A nanobody against a Methylosinus phosphopantetheine-binding protein

The most distinctive residue of the site was a tyrosine, presented on a loop beside a helix of the target, a phosphopantetheine-binding protein from Methylosinus. Nothing was measured at the bench: the structures and outcomes described here were all computed.

Target sequence: MADDPQEKAKLVEEIIEVIAAEGMVDRTKVTPDATIESLDLKSVDIVMILTALEEKFNVYIPMDGSLQDAKTVEALIGAIAEYVMKEREKQ

Starting nanobody: QVQLQESGGGLVQAGGSLRLSCAASRSLDNIYRMNWYRQPPGMQRELVATISGTGFTHYADSVKGRFTISRDRARNTVYLQMNSLKPEDTGVYYCNAIFIDSIYDSLDFYWGQGTQVTVSS

Co-folded model of the target and the binder:
Amino acid sequence: MADDPQEKAKLVEEIIEVIAAEGMVDRTKVTPDATIESLDLKSVDIVMILTALEEKFNVYIPMDGSLQDAKTVEALIGAIAEYVMKEREKQ
Amino acid sequence: QVQLQESGGGLVQAGGSLRLSCAASRSLDNIYRMNWYRQPPGMQRELVATISGTGFTHYADSVKGRFTISRDRARNTVYLQMNSLKPEDTGVYYCNAIFIDSIYDSLDFYWGQGTQVTVSS
């Protein structure tokens, strides 16, 4: 379950959709090498994205070093996805 | 500068209740999160409860079902209702607020001075 590639791929797509919707960013610009800076995402956008993800997945997403250090969208999504999957393993 | 003032701590018998308040010196409109942390005697500070700007809440496992975090936007205040208190809930409780600063594109962290909670057996 925790290592299911199909579940992870689906989760990543859901996270991308939230980033695009909450960040008001064209979905086609949300590529693996995009950066928070290149998408012009401000601090308010990031916290709105995180808040929406917490509500959607019913998980607490800590503002720890992994999230703070993420420079690319791929790194940010990876950190979020990993945390959500870990929380789901506790079932 | 934002000031956070905790109140409502004290001495209470096990099984009792207390309500902590954390009043902020400004509007909560740009708030990302308000948190309650506690520091038990001789131990590290630990997260107790959080409430997001949209009202999403989270609790440490040790307090789930006994503690409730809530917010009064008109009074710029966050509360922690603590029921069924146990001696292990003893510690200094700190309010923490994280604000979004759109001008500098940053998150600003503020801490209160803490309020003592002592639960006797």
């Amino acid at each position: 379950m925790a290592d299911d590639p199909q579940e992870k791929a689906k989760l990543v797509e859901e996270i991308i959709e939230v980033i695009a919707a909450e960040g008001m960013v064209d979905r086609t610009k949300v590529t693996p090498d995009a950066t928070i800076e290149s998408l012009d995402l401000k601090s308010v956008d990031i916290v709105m994205i995180l808040t929406a993800l917490e509500e959607k997945f019913n998980v607490y997403i800590p503002m720890d070093g992994s999230l703070q250090d993420a420079k690319t969208v791929e790194a940010l999504i990876g950190a979020i996805a990993e945390y959500v999957m870990k929380e789901r393993e506790k079932q | 500068q934002v000031q956070l003032q905790e109140s409502g701590g004290g001495l209470v018998q096990a099984g009792g209740s207390l309500r902590l308040s954390c009043a902020a010196s400004r509007s909560l409109d740009n708030i990302y999160r308000m948190n309650w942390y506690r520091q038990p005697p001789g131990m590290q500070r630990e997260l107790v409860a959080t409430i997001s700007g949209t009202g999403f809440t989270h609790y440490a496992d040790s307090v789930k079902g006994r503690f409730t975090i809530s917010r009064d936007r008109a009074r710029n205040t966050v509360y922690l209702q603590m029921n069924s208190l146990k001696p292990e809930d003893t510690g200094v409780y700190y309010c923490n607020a994280i604000f979004i600063d759109s001008i500098y594109d940053s998150l600003d962290f503020y801490w209160g001075q803490g309020t003592q909670v002592t639960v006797s057996s």

Numbering is sequential along each chain, not by an antibody scheme. The target's tyrosine, Y60, was initially surrounded by the nanobody's R33, L47, T50 and H58. The target's helix ran from S43, V44 and V47, which met CDR3, to the acidic E54 and E55, which met CDR1 and CDR2. Every substitution was made in the nanobody, and each variant was built on and compared with the best design so far, the baseline.

1. R33K in CDR1 and H58Y in CDR2 were together predicted to strengthen binding, and this variant became the baseline. Lysine kept the arginine's salt bridge to target E54 and its hydrogen bond to the I61 backbone, but gave up contact with Y60. The histidine had touched only Y60, whereas the longer tyrosine also lay against target N58, V59 and E87 and hydrogen-bonded to E87. In the nanobody framework, Y37 gained a hydrogen bond to target Y60, and D61 a salt bridge to target K90. The tyrosine's reach seemed the likelier benefit, though neither change was tested alone.

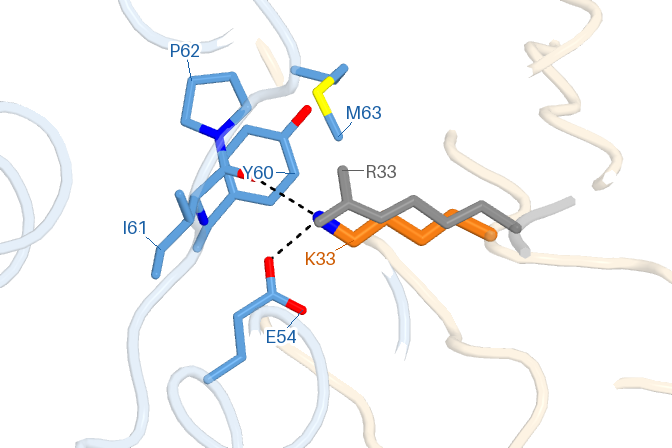
R33K near target E54, Y60 and I61, with the old side chain gray, the new one orange and target residues blue. Throughout, dashed lines are the polar contacts of just the one model drawn; only those that persist from model to model count as bonds in the text.

2. With I100L and S102N, both in CDR3, predicted binding was essentially unchanged, and the baseline stayed. Isoleucine had rested on target V44 and V47, and leucine shifted to S43 and V44, apparently an even trade. Position 102 had no stable contact with the target as either residue.

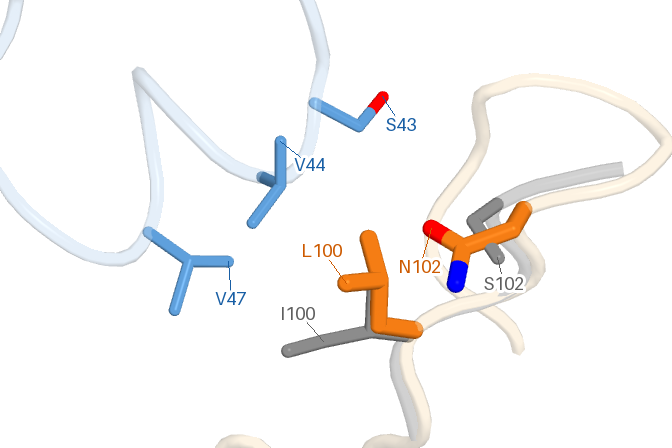
I100L and S102N near target S43, V44 and V47.

3. Y58P in CDR2 with F109V in CDR3 scored far below the baseline. The complex could not be modelled reliably, so only the old contacts offered clues. Proline could supply neither the ring that had covered the target's Y60 loop nor the hydroxyl that reached E87, and valine shortened a side chain that had leaned on target M63.

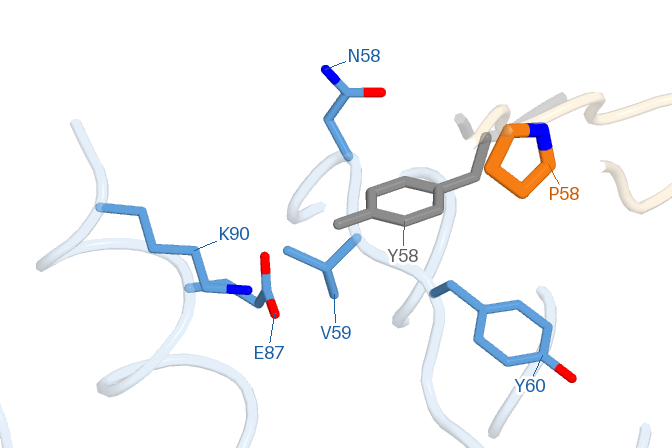
Y58P near target N58, V59, Y60 and E87.

4. Combining Y58F with the CDR3 substitutions D105A and S106L was computed to be strongly unfavorable, and left the pose uncertain. Phenylalanine kept the ring but lacked the hydroxyl for target E87. Alanine removed an aspartate that had lain against target K42 and hydrogen-bonded to S43, which the nanobody's S106 only grazed. With polar groups removed at both ends of the interface, the hydroxyl's own worth remained unknown.

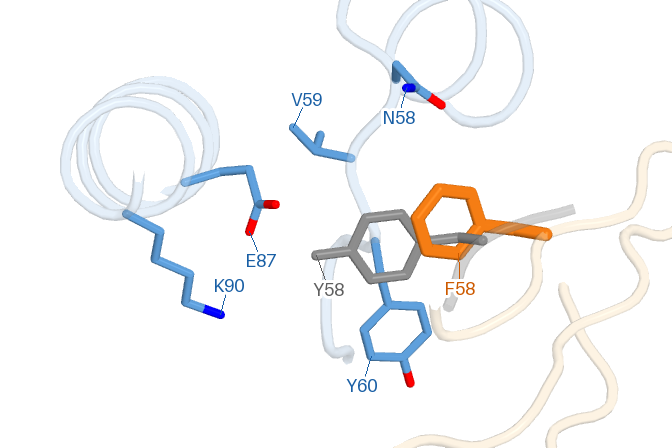
Y58F near target V59, Y60, E87 and K90.

5. Predicted binding was much weaker with F56G in CDR2 plus I100L and D105N, and no dependable pose emerged. Glycine removed the ring that had rested on target E54 and E55. Asparagine preserved the aspartate's shape but not its charge, which probably suited the neighboring target K42. Since I100L had been tolerated in variant 2, suspicion fell on the other two.

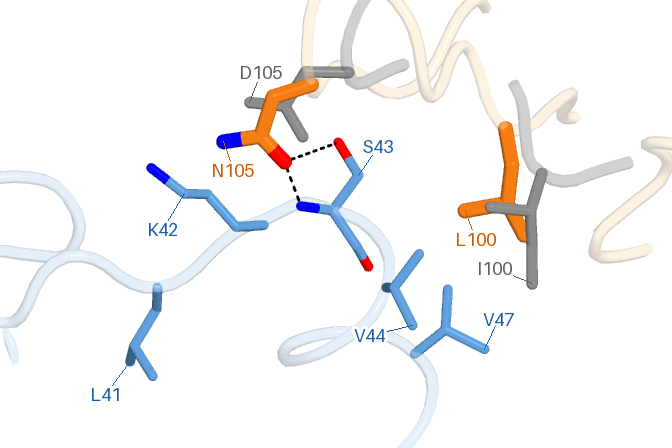
D105N and I100L near target K42, S43, V44 and V47.

6. Y32F in CDR1, paired with Y58H, scored below the baseline. The nanobody's Y32 had sat on target V47, a contact phenylalanine could in principle keep, while histidine at 58 had not reached target E87 in the starting design. That made the reversion a plausible cause, but the model was too uncertain to show it.

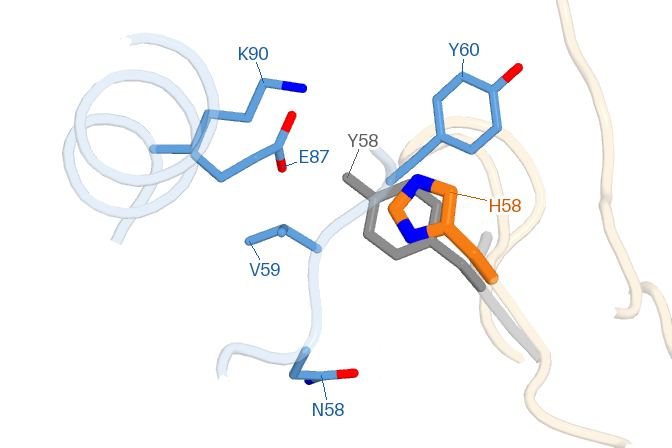
Y58H near target N58, V59, Y60 and E87.

7. Y32R and D105Y were predicted to weaken binding sharply, with no convincing placement of the nanobody. Arginine put a charge where an aromatic ring had met the hydrophobic target V47. Tyrosine brought a bulky, neutral ring to the spot where aspartate had fitted against target K42 and S43. Either mismatch could have been responsible.

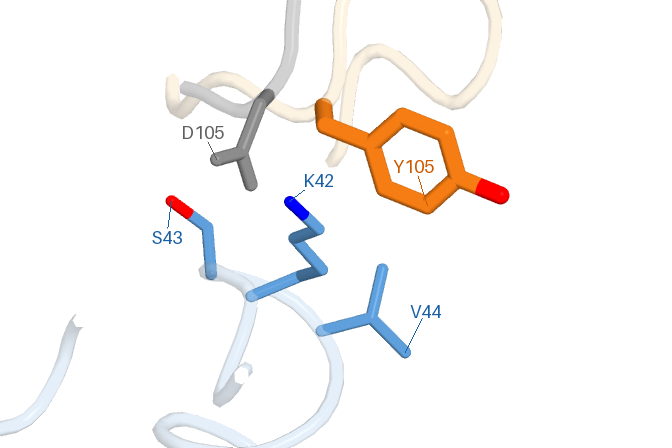
D105Y laid onto the baseline pose, near target K42, S43 and V44.

8. S52W in CDR2 with S106T was computed to be unfavorable. Serine 52 had only skimmed target T51, whereas tryptophan pressed against T51 and E54 and hydrogen-bonded to E54. The nanobody's Y32 also gained a hydrogen bond to E54, and position 106 stayed marginal. However, nanobody T54 lost its hydrogen bond to target E55. The large indole may have crowded CDR2, though the added contacts did not readily explain the decline.

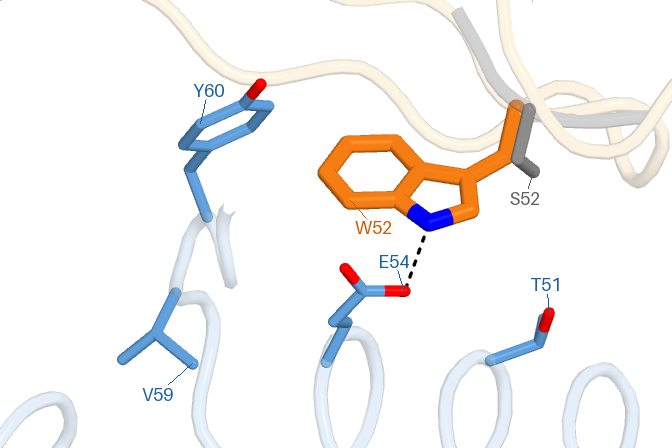
S52W near target T51, E54, V59 and Y60.

9. The variant carrying Y32W and F56L fell far below the baseline in predicted binding, and its pose was unresolved. Tryptophan enlarged the ring over target V47, while leucine replaced a flat ring on target E54 and E55 with a branched chain. Both remained hydrophobic, which suggested that shape mattered in at least one of these places.

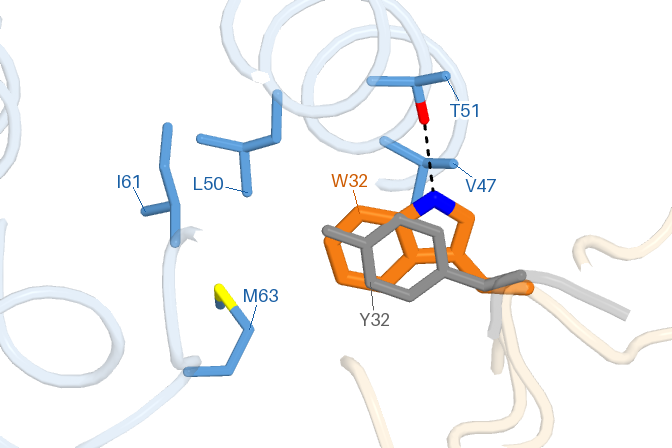
Y32W near target V47, L50, T51 and M63.

10. F56P with S106N made predicted binding much weaker. No trustworthy structure resulted, but proline would have removed the ring from target E54 and E55 and constrained the CDR2 backbone. Serine 106 had made so little contact with target S43 that the proline seemed the likelier cause.

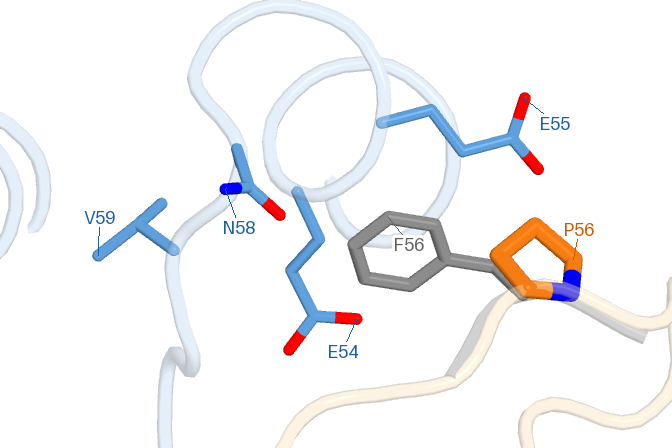
F56P laid onto the baseline pose, near target E54, E55, N58 and V59.

11. I31V and K33R, both in CDR1, scored below the baseline. Position 31 stayed clear of the target. Arginine kept the links to target E54 and I61 and recovered its packing and hydrogen bond with Y60, while nanobody L107 slipped off target M63 and Y32 picked it up. These contacts did not account for the result. Lysine may fit better in the presence of nanobody Y58, but an indirect effect of I31V was also possible.

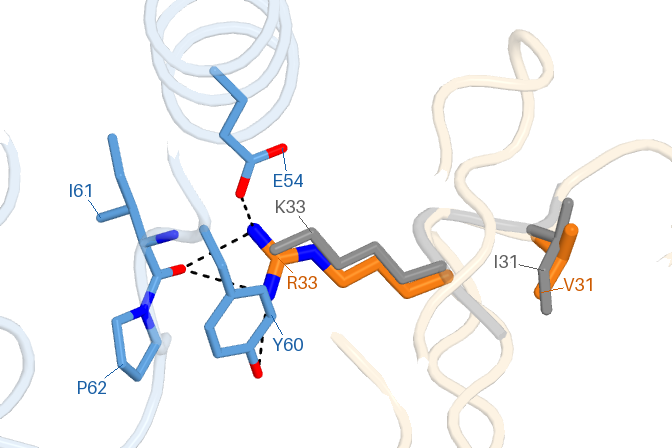
K33R and I31V near target E54, Y60, I61 and P62.

12. K33M and Y58I together were computed to be highly unfavorable, and the binding mode could not be established. Methionine is about as long as lysine but cannot form its salt bridge to target E54 or its hydrogen bond to the I61 backbone. Isoleucine offered no ring for target Y60 and no hydroxyl for E87. Hydrophobic bulk was probably a poor replacement for these polar anchors.

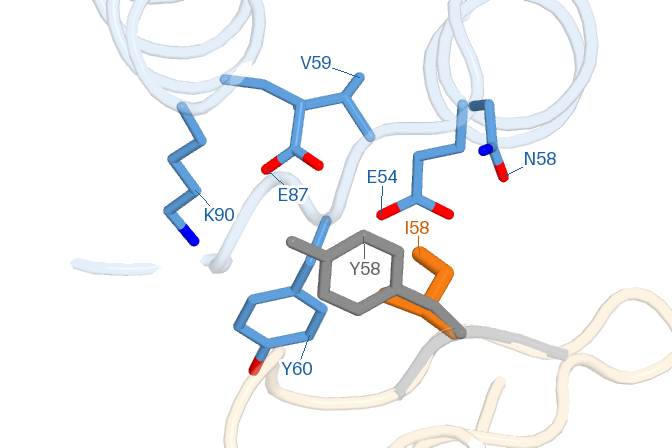
Y58I laid onto the baseline pose, near target N58, V59, Y60 and E87.

13. Y32W with Y58H was predicted to weaken binding, without yielding a reliable pose. As in variant 6, a different aromatic residue faced target V47 and the tyrosine that reached target E87 was gone. The similar outcomes were consistent with a cost from the shared histidine, although both variants also lacked nanobody Y32.

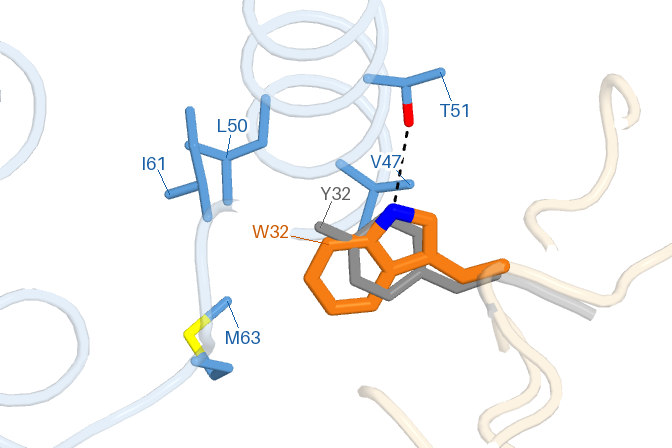
Y32W near target V47, L50, I61 and M63.

14. S52N in CDR2 and L107F in CDR3 scored above the baseline, and both were carried forward. Leucine had touched target V47 and M63, and phenylalanine extended that coverage to S43 and I46. Nanobody Y32 now reached target L50 and M63, though D105 lost a backbone hydrogen bond to S43. Asparagine 52 only brushed target T51, E54 and E55, so fuller coverage of the hydrophobic patch was the more plausible explanation.

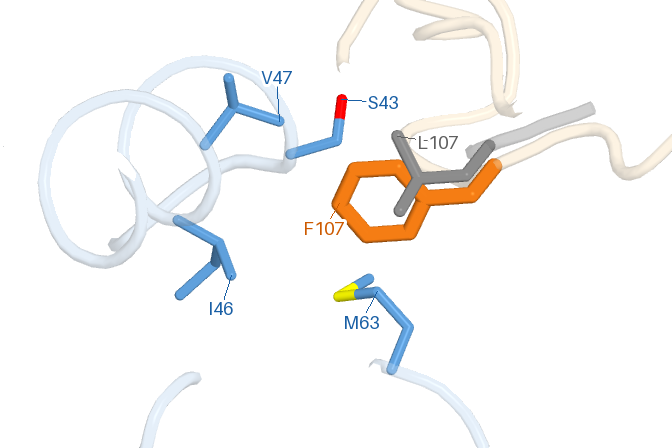
L107F near target S43, I46, V47 and M63.

15. Predicted binding dropped steeply with Y32V and Y58T. Valine kept target V47 and M63 but no longer reached L50. Threonine held only target Y60, losing N58, V59 and the hydrogen bond to E87, and nanobody Y37 lost its hydrogen bond to Y60. New contacts from nanobody K33, N52 and T54 evidently did not make up for the two shortened side chains.

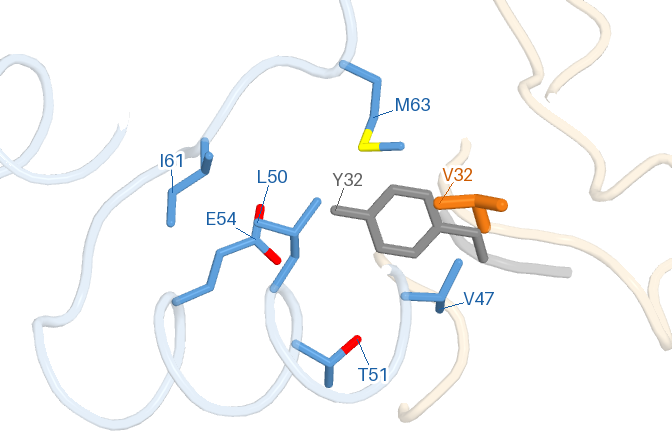
Y32V near target V47, L50 and M63.

16. The combination of Y32F, F56I and Y58S scored far below the baseline and gave no well-defined complex. It removed the hydroxyl from the ring lying on target V47, L50 and M63, the ring on target E54, E55 and N58, and the tyrosine spanning target Y60 and E87. Losing both CDR2 rings probably mattered most, although the effects could not be separated.

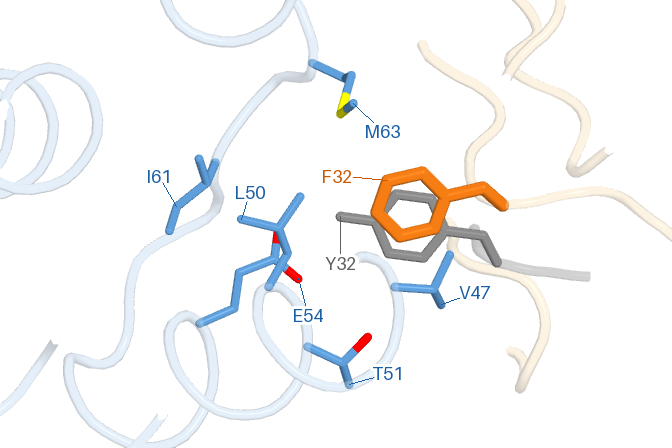
Y32F near target V47, L50, E54 and M63.

17. The reversions N52S and Y58H were computed to be unfavorable. Serine lost the asparagine's slight contact with the target helix. Histidine retained only target Y60, and nanobody Y37 again lost its hydrogen bond to that residue, while K33 moved against it. Because position 52 had made so little contact, this was the clearest suggestion that the tyrosine's reach to target E87 was valuable.

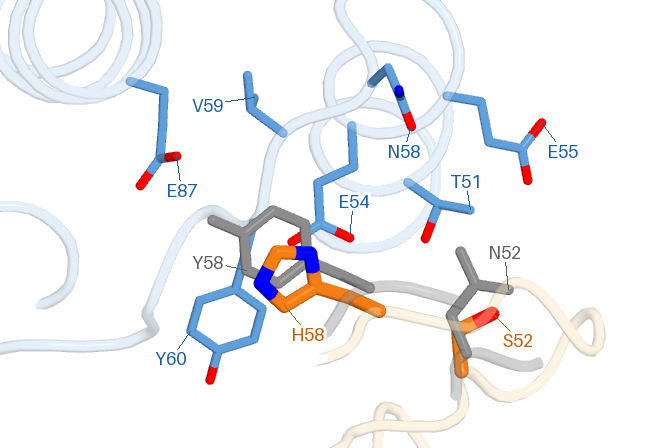
Y58H and N52S near target T51, E54, Y60 and E87.

18. M34V in CDR1, N52L and I100V were predicted to strengthen binding greatly, and all three were kept. Leucine 52 settled against target T51 and E54, which asparagine had only brushed. Valine 100 added target V44 to the isoleucine's contacts with S43 and V47. Nanobody Y32 gained packing and a hydrogen bond with target E54, while T50 left target Y60 and F56 left E54. Residue 34 had no stable target contact, so any effect was presumably indirect. A snugger fit along the helix was plausible, but no single substitution could be credited.

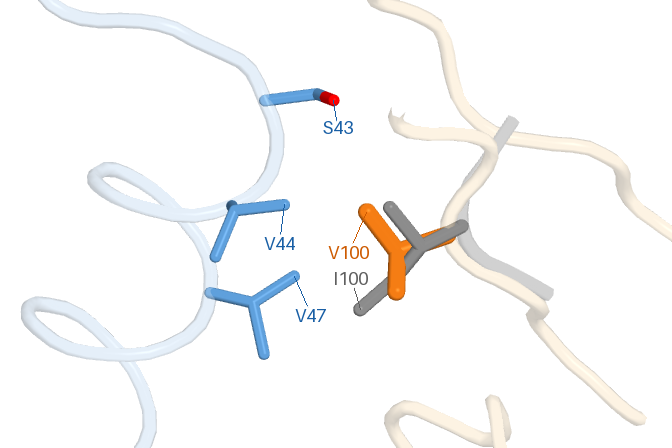
I100V near target S43, V44 and V47.

Variant 18 was the best design overall, with a confidently modelled interface and far stronger predicted binding than the start. It carried R33K, M34V, S52L, H58Y, I100V and L107F.

Final nanobody: QVQLQESGGGLVQAGGSLRLSCAASRSLDNIYKVNWYRQPPGMQRELVATILGTGFTYYADSVKGRFTISRDRARNTVYLQMNSLKPEDTGVYYCNAIFVDSIYDSFDFYWGQGTQVTVSS

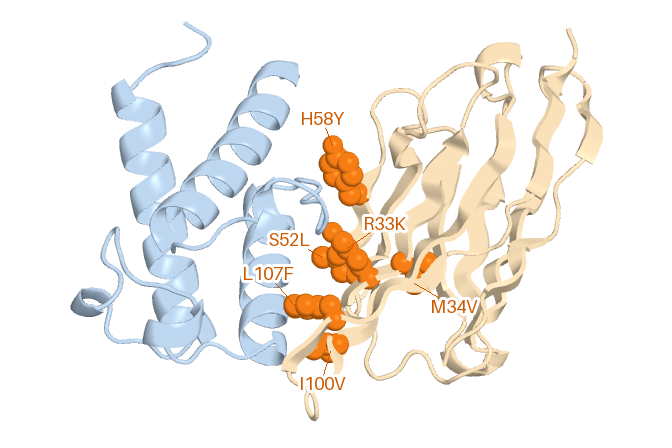
The final complex, with the target pale blue, the nanobody pale orange and the side chains that differ from the start as orange spheres.

Although substitutions were always tested in combination, the predictions favored a consistent pattern. At the target's Y60 loop they favored tyrosine at nanobody position 58, long enough to hydrogen-bond to target E87, with framework Y37 and L47 meeting Y60. Target E54 suited a positive partner at nanobody 33, preferably lysine, while nanobody T54 and the ring of F56 met target E55. The hydrophobic patch of target I46, V47, L50 and M63 suited aromatic cover from nanobody Y32, F107 and F109. Medium or small aliphatic side chains fitted along the helix, leucine at nanobody 52 and valine at 100, and aspartate at 105 suited target K42 and S43.

The predictions argued against replacing nanobody Y32, F56, Y58 or D105, since every variant that did so scored lower, even with similar side chains. They also counted against neutralizing position 33 and, more tentatively, against tryptophan at 52. Extra contacts alone did not guarantee stronger predicted binding. One possible liability remained in the final model, where nanobody D61 lay close to the like charge of target E87.